Reading mutations in a nanobody against a tetratricopeptide repeat protein

The target is a tetratricopeptide repeat protein from Deinococcus: MKPSLSAAADALHTAEQAWAAGKPQRARPQLEQALDLLTRLRPSQDRDALLARTHLGLHQLSEQAGQQGRSERHLRWGVSYARTAGDGAVRTYAQEMWNRWQSHSRQ

The starting nanobody, numbered sequentially along its chain, is: QVQLQESGGGLVQAGGSLRLSCAASGNFSSNNGMGWYRQAPGKEREFVAAILSYGFTDYADSVKGRFTISRDNAKNTVYLQMNSLKPEDTAVYYCASDGRQYWGQGTQVTVSS

Backbone model:
Amino acid sequence: MKPSLSAAADALHTAEQAWAAGKPQRARPQLEQALDLLTRLRPSQDRDALLARTHLGLHQLSEQAGQQGRSERHLRWGVSYARTAGDGAVRTYAQEMWNRWQSHSRQ
Amino acid sequence: QVQLQESGGGLVQAGGSLRLSCAASGNFSSNNGMGWYRQAPGKEREFVAAILSYGFTDYADSVKGRFTISRDNAKNTVYLQMNSLKPEDTAVYYCASDGRQYWGQGTQVTVSS
Repeated sequence: MKPSLSAAADALHTAEQAWAAGKPQRARPQLEQALDLLTRLRPSQDRDALLARTHLGLHQLSEQAGQQGRSERHLRWGVSYARTAGDGAVRTYAQEMWNRWQSHSRQ
Repeated sequence: QVQLQESGGGLVQAGGSLRLSCAASGNFSSNNGMGWYRQAPGKEREFVAAILSYGFTDYADSVKGRFTISRDNAKNTVYLQMNSLKPEDTAVYYCASDGRQYWGQGTQVTVSS
């Protein structure tokens, strides 16, 4: 599939719908597809916003699966890309997830 | 598709410095974020530093002010400059790209007291 912002956004949307339906294992392949497409695109604020959302989704899935190393890695990538995105809602969401993770990890 | 090779590890006295390199081969793209992780014997692999395509950097609290991550996109290489080394920095250091789970083979850093 040719990488494009729209193709990645479509995969991410499908994953978010599967997550909302309580089907996280159906969400994972779509998140991984979005990640693959996005990392092949040139940097832009729009790409980084989608990367942040994608990584944060993979963080949540990895946390539910008990995959602590993958969970932390995705969270850190998600927070980093949220800082370079031009989207305040994504930045706020990433900060909330970071704060929650920090509370659990410091206990 | 992408292969990562760490180098620059070794034995050094506490307070010393080392510079690690991570050379990427294949169709490595400067579009990717890159990071350094480390694993001490009997411990989980932990985050050390990351650098994004725009040059944004992030560090673990334990290394802030002592370690510096940088990249040379022309050489497809990421560096970790490690200053003021402590025995607790002893570990195998790995580089990794954003995206697919590509890990290098690691380079051993040993800091003696």

All structures and outcomes here come from computed predictions, and none is measured.

What happens when the binder has serine in place of Tyr54, leucine in place of Asp98 and aspartate in place of Gly99?

Prediction: Computed binding goes down, and the start remains the parent sequence, on which new mutations are made. In the parent, Tyr54 in CDR2 hydrogen-bonds to the backbone of target Pro43 and Ser44, and Asp98 in CDR3 to target Tyr81. Losing these bonds may matter, but the design cannot be placed reliably.

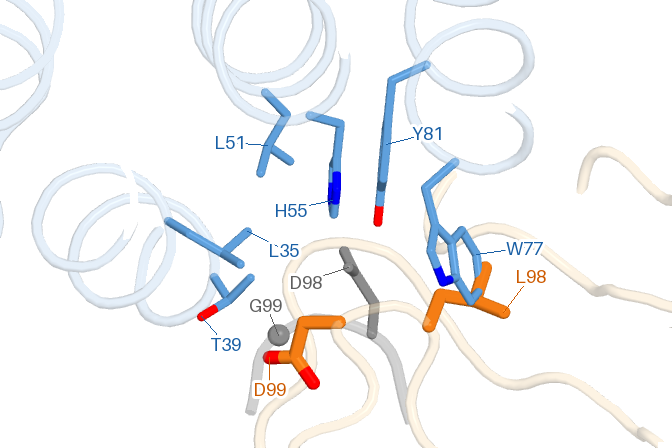
Leucine in place of Asp98 and aspartate in place of Gly99, overlaid on the parent pose near target Trp77 and Tyr81, with old side chains gray, new ones orange and target residues blue. These views use one predicted model apiece and draw its polar contacts as dashes; only those that persist from model to model count as bonds in the text.

What about serine in place of Asn32, tyrosine in place of Phe56 and lysine in place of Arg100?

Prediction: Computed binding goes up, and this becomes the parent sequence. Tyr56 still lies against target Ser80 and Arg83 and adds a hydrogen bond to Arg83. That may outweigh the salt bridge lost between position 100 and target Asp36, though no mutation is tested alone.

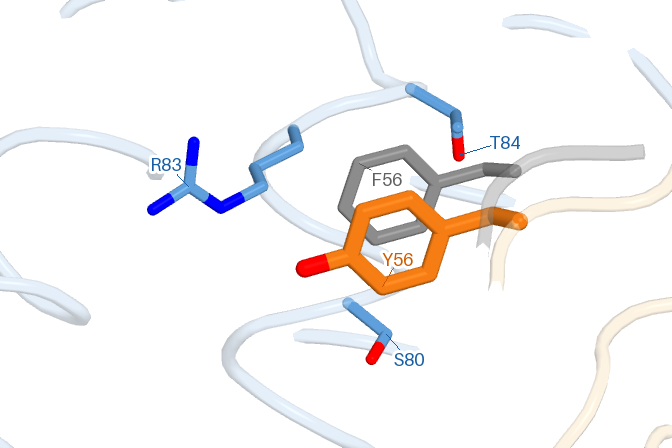
Tyrosine in place of Phe56, beside target Ser80, Arg83 and Thr84.

How does aspartate in place of Gln101 fare?

Prediction: The mutation is computed to be favorable and is kept. The CDR3 glutamine only grazes target Arg70 and Arg73, whereas the negatively charged aspartate forms salt bridges with both. Elsewhere, binder Ser53 gains hydrogen bonds to target Arg47 and Asp48, and binder Asp98 to target His55.

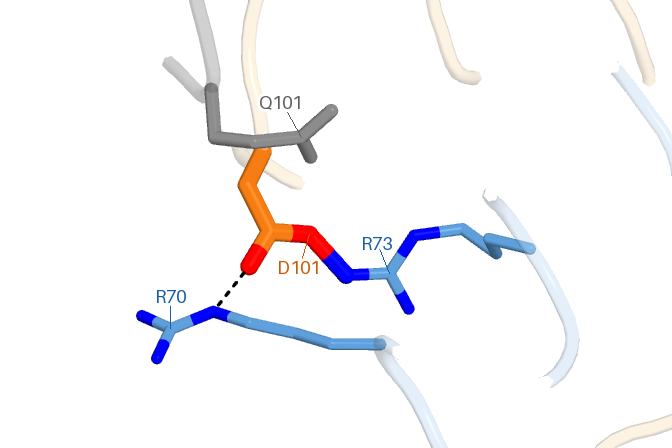
Aspartate in place of Gln101, with target Arg70 and Arg73.

What does valine in place of Leu52 do?

Prediction: It is predicted to strengthen binding greatly and joins the parent sequence. Both side chains sit against target Trp77, Ser80 and Tyr81, so the contacts do not explain the gain. Perhaps valine, which branches close to the backbone, fits this aromatic surface more easily.

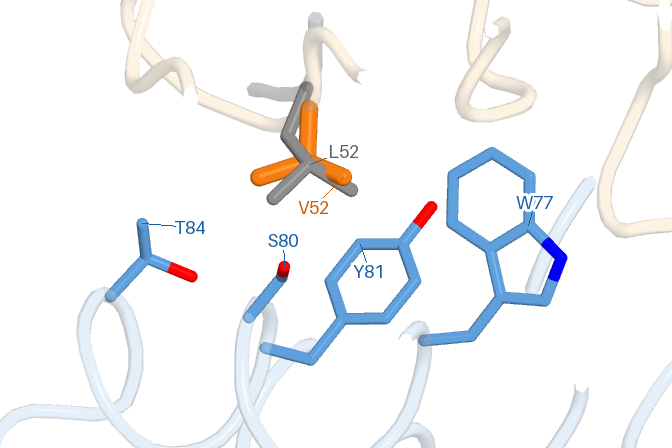
Valine in place of Leu52, among target Trp77, Ser80 and Tyr81.

What follows from glutamate in place of Gly35, valine in place of Ser53 and proline in place of Tyr56?

Prediction: Computed binding falls steeply, and the parent stays. No dependable structure emerges, but valine and proline lack the hydroxyls of Ser53 and Tyr56, residues that bond to target Arg47, Asp48 and Arg83. Glutamate may also crowd target Trp77.

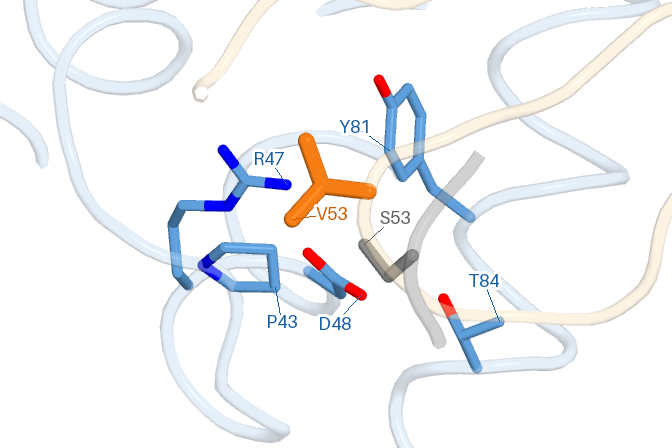
Valine in place of Ser53, overlaid on the parent pose near target Arg47 and Asp48.

How does aspartate in place of Asn31 affect the design?

Prediction: It is computed to be unfavorable and is dropped. Asn31 in CDR1 hydrogen-bonds to the backbone of target Arg40 and Leu41, and through its own backbone to Arg47. Aspartate retains only a contact with Pro43, probably because it has no amide to donate hydrogen bonds.

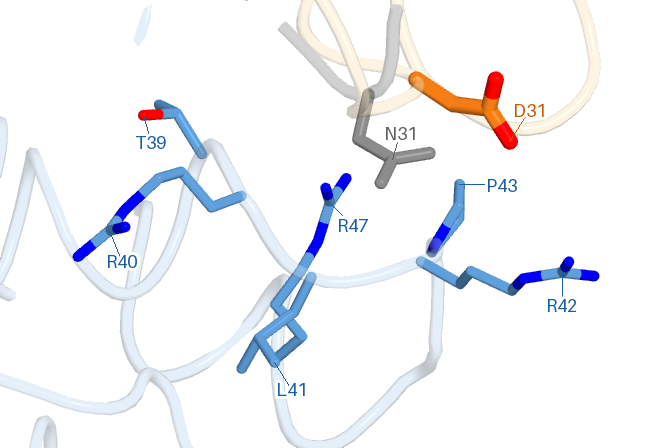
Aspartate in place of Asn31, with target Arg40, Leu41, Pro43 and Arg47.

What about isoleucine in place of Gly33, valine in place of Gly99 and asparagine in place of Asp101?

Prediction: The set is predicted to weaken binding greatly and is discarded, with its placement uncertain. Neutral asparagine cannot keep the salt bridges to target Arg70 and Arg73, and added bulk may disturb the backbone hydrogen bond from binder Gly33 to target Tyr81.

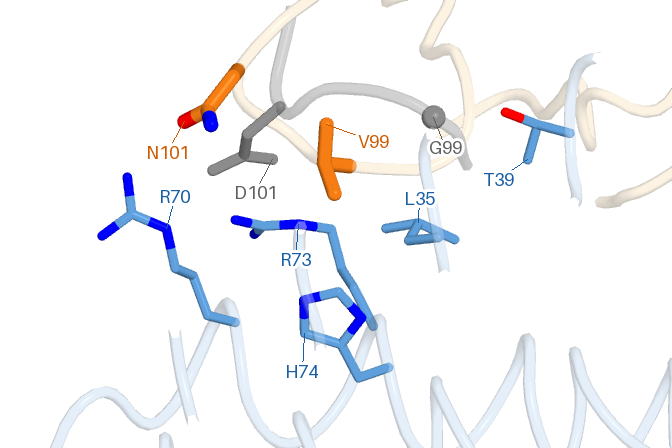
Asparagine in place of Asp101 and valine in place of Gly99, overlaid on the parent pose near target Thr39, Arg70 and Arg73.

What comes of lysine in place of Ser53, asparagine in place of Asp98 and leucine in place of Gly99?

Prediction: Computed binding goes far down, so the parent stands. There, Ser53 bonds to target Arg47 and Asp48, and Asp98 to target His55 and Tyr81. The mutations could upset both polar sites, although there is no trustworthy model to confirm this.

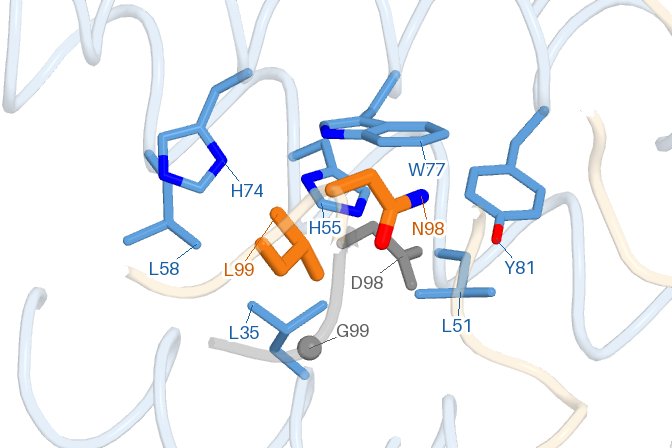
Asparagine in place of Asp98 and leucine in place of Gly99, overlaid on the parent pose near target His55, Trp77 and Tyr81.

How does the binder fare with methionine in place of Asn31, threonine in place of Tyr56 and tryptophan in place of Asp101?

Prediction: This design is computed to be very unfavorable and is set aside. Met31 loses the bonds to the backbone of target Arg40 and Leu41, and Thr56 the bond to target Arg83. Trp101 rests on target Arg73, His74 and Trp77 without salt bridges. New contacts, including a bridge from binder Asp58 to target Arg76, apparently cannot compensate.

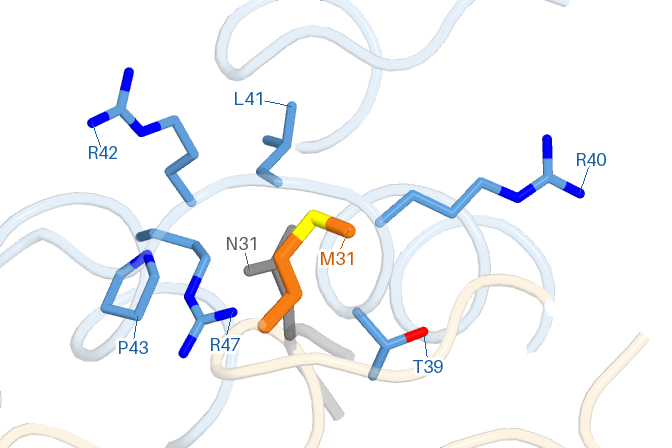
Methionine in place of Asn31, beside target Leu41, Arg42 and Arg47.

What happens with tryptophan in place of Val52, histidine in place of Tyr56 and tyrosine in place of Asp101?

Prediction: Computed binding drops sharply, and the parent is retained. The binding geometry is unresolved, but tryptophan may be too large for the space beside target Trp77 and Tyr81, and tyrosine removes the charge facing target Arg70 and Arg73.

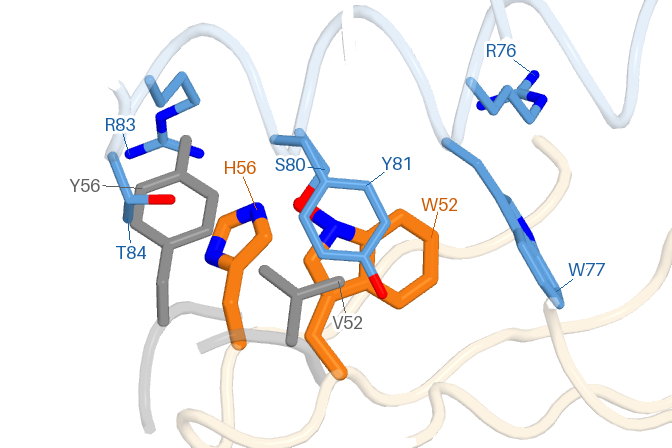
Tryptophan in place of Val52 and histidine in place of Tyr56, with target Trp77, Tyr81 and Arg83.

What about threonine in place of Ser32, phenylalanine in place of Tyr54 and serine in place of Gly99?

Prediction: Computed binding is about level, so the parent stays. Thr32 and Ser99 make firmer contact with target Thr39, while Phe54 keeps the ring contacts but loses the bond to the backbone of target Ser44. Binder Asn31 also loses its bond to target Arg40, so gains and losses may cancel.

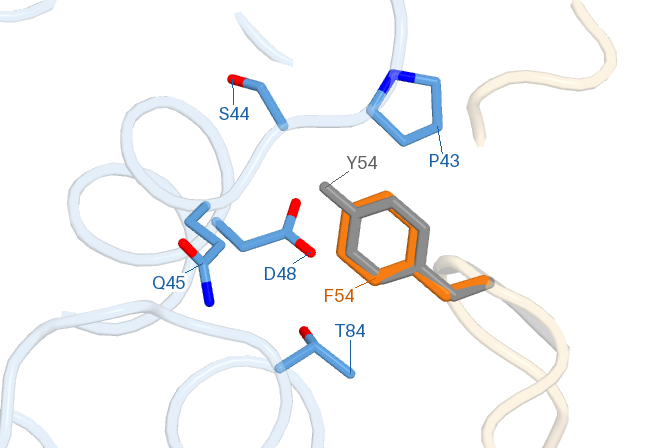
Phenylalanine in place of Tyr54, with target Pro43, Ser44 and Thr84.

What does alanine in place of Ile51 do?

Prediction: It leaves computed binding essentially unchanged and is not adopted. Either residue only brushes target Trp77, which suggests that this side chain contributes little to the interface.

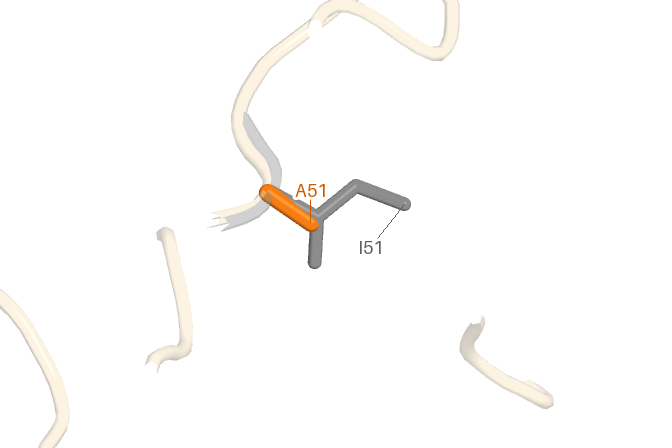
Alanine in place of Ile51, with no target residue near enough to draw.

What follows from isoleucine in place of Phe28, isoleucine in place of Val52 and phenylalanine in place of Tyr54?

Prediction: Together they are predicted to strengthen binding, giving a new parent sequence. Ile52 keeps valine's branching and contacts and also reaches target Thr84. Phe54 stays against target Pro43, Ser44 and Thr84 without tyrosine's hydrogen bond, and position 28 has no lasting target contact either way. Isoleucine's longer reach may help, but its effect is not isolated.

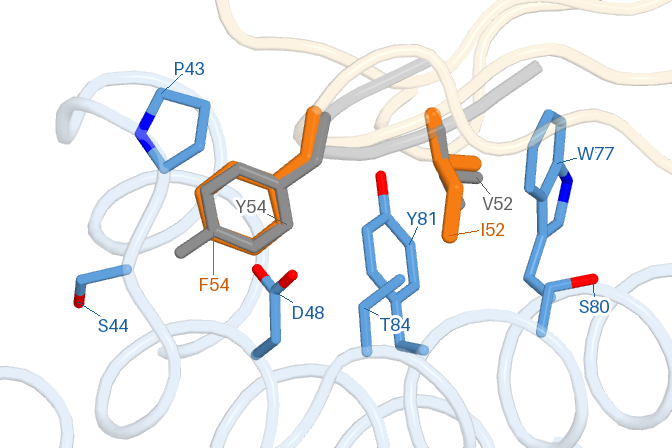
Phenylalanine in place of Tyr54 and isoleucine in place of Val52, with target Pro43, Trp77, Tyr81 and Thr84.

How do aspartate in place of Asn31, glutamate in place of Ser53 and aspartate in place of Tyr56 fare?

Prediction: Computed binding goes down greatly, and none is kept. Asp31 and Glu53 still touch target Pro43, but the hydrogen bonds from these positions to target Arg40, Leu41, Arg47 and Asp48 vanish. A new salt bridge from Asp56 to target Arg83 seems too little in return.

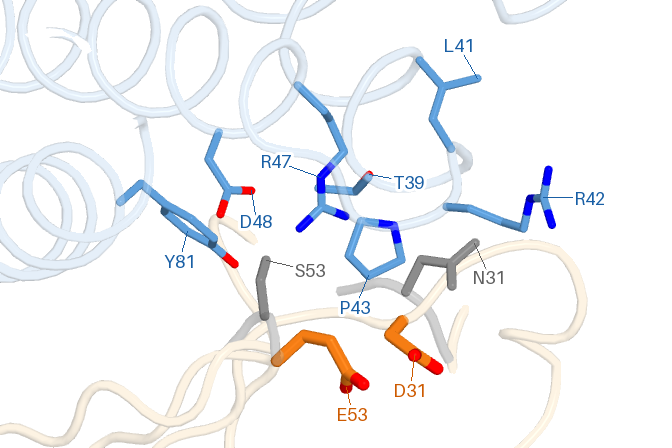
Aspartate in place of Asn31 and glutamate in place of Ser53, near target Pro43, Arg47 and Asp48.

What is the effect of serine in place of Tyr56?

Prediction: Computed binding holds about steady, and the parent keeps tyrosine. Serine gives up the ring's contacts with target Ser80, Arg83 and Thr84 but still hydrogen-bonds to Arg83, while binder Asp58 gains a bond to Ser80. The ring therefore appears dispensable.

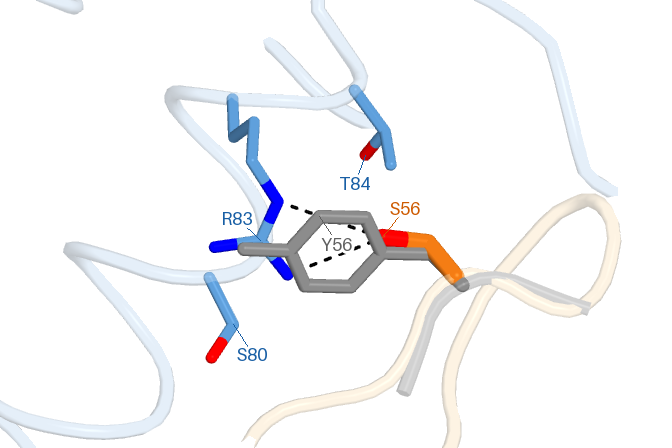
Serine in place of Tyr56, beside target Ser80, Arg83 and Thr84.

What about threonine in place of Ser97?

Prediction: The mutation is computed to be roughly neutral and is not carried forward. Both residues merely skim target Trp77, so the extra methyl group seems to add little.

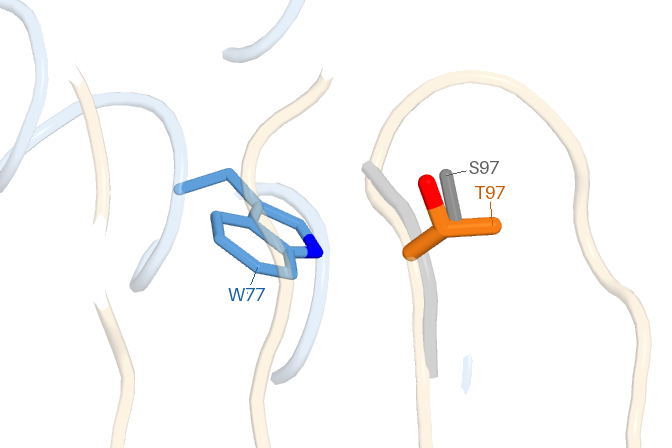
Threonine in place of Ser97, near target Trp77.

What does arginine in place of Ser53 do?

Prediction: It is predicted to weaken binding and is dropped. Arginine trades serine's hydrogen bonds to target Arg47 and Asp48 for a salt bridge with Asp48. Meanwhile, binder Phe54 loses its hold on target Pro43, Ser44 and Thr84, suggesting that the long side chain displaces its neighbor.

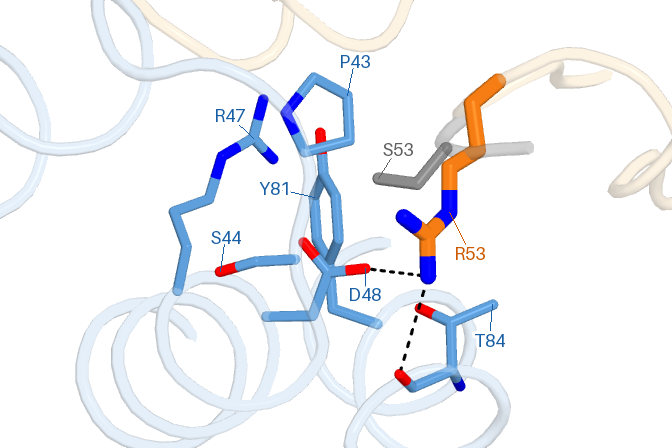
Arginine in place of Ser53, with target Pro43, Arg47, Asp48 and Thr84.

What comes of tyrosine in place of Ser29, isoleucine in place of Phe54 and tyrosine in place of Asp101?

Prediction: The combination is computed to be strongly unfavorable, and the parent stands. Tyr29 loses serine's bond to the backbone of target Thr39, and Ile54 reaches only target Thr84. Tyr101 bonds to target His74 but forfeits the arginine salt bridges. Any of these losses could contribute.

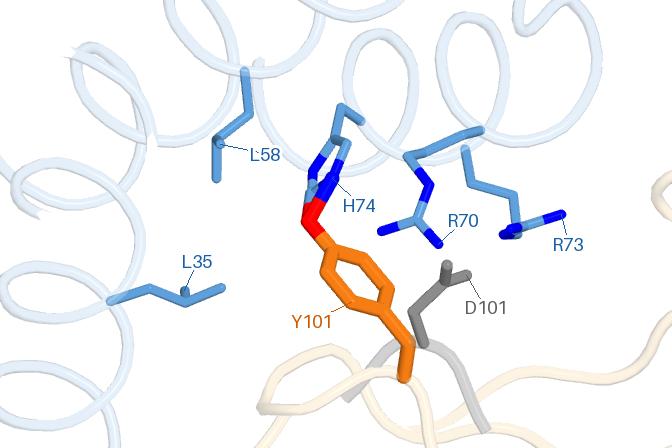
Tyrosine in place of Asp101, with target Arg70, Arg73 and His74.

What happens with tryptophan in place of Ser97, leucine in place of Asp98 and tryptophan in place of Asp101?

Prediction: Computed binding falls far below that of the parent, which is kept. The design has no reliable position on the target. Its bulky, uncharged CDR3 residues presumably cannot replace the aspartates' polar links to target His55, Tyr81, Arg70 and Arg73.

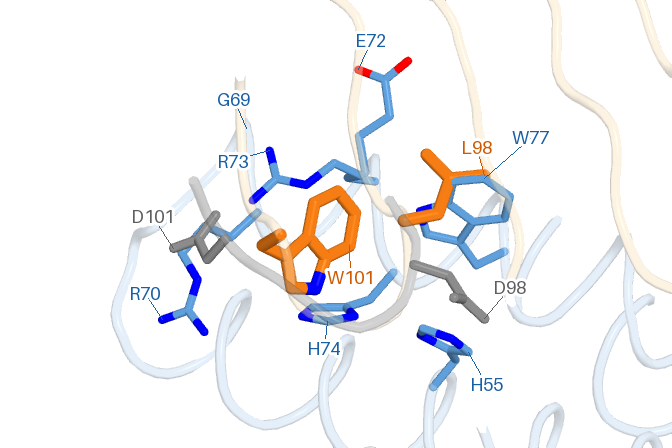
Leucine in place of Asp98 and tryptophan in place of Asp101, overlaid on the parent pose near target His55, Arg70 and Arg73.

The best design overall carries Ile28, Ser32, Ile52, Phe54, Tyr56, Lys100 and Asp101. Its interface is modelled with confidence, and its computed binding is far above that of the start. Its sequence is: QVQLQESGGGLVQAGGSLRLSCAASGNISSNSGMGWYRQAPGKEREFVAAIISFGYTDYADSVKGRFTISRDNAKNTVYLQMNSLKPEDTAVYYCASDGKDYWGQGTQVTVSS

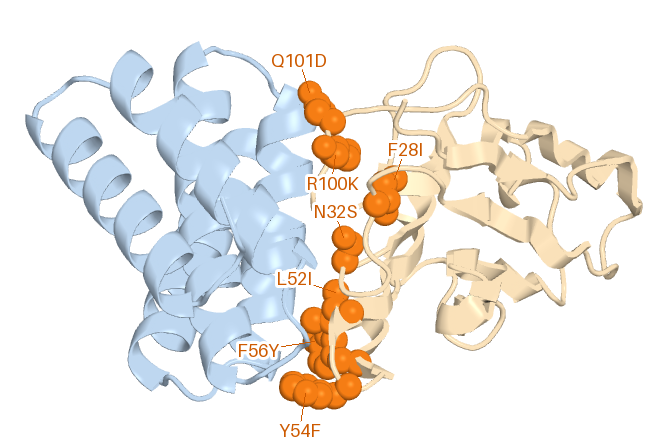
The whole final complex, with the target pale blue, the binder pale orange and side chains that differ from the start as orange spheres.

Against this target, the predictions favor a compact, branched hydrophobic residue at binder position 52, valine or isoleucine, facing target Trp77 and Tyr81. They also favor aspartate at 101, paired with target Arg70 and Arg73. Valine at 52 and aspartate at 101 each raise computed binding as single mutations.

Around the target loop containing Pro43, the predictions favor neutral hydrogen-bonding residues: asparagine at binder position 31 for the target backbone, and a small serine at 53 for target Arg47 and Asp48. An aromatic ring at 54 and aspartate at 98, which bonds to target His55 and Tyr81, also look worth keeping, though these positions change only alongside others. At 56, either tyrosine or serine supplies the bond to target Arg83.

The predictions disfavor aspartate at 31 and arginine at 53, and every combination that removes Asp98 or Asp101 lowers computed binding. A new salt bridge or a larger side chain appears to be a poor trade when it costs existing hydrogen bonds and a neighbor's contacts.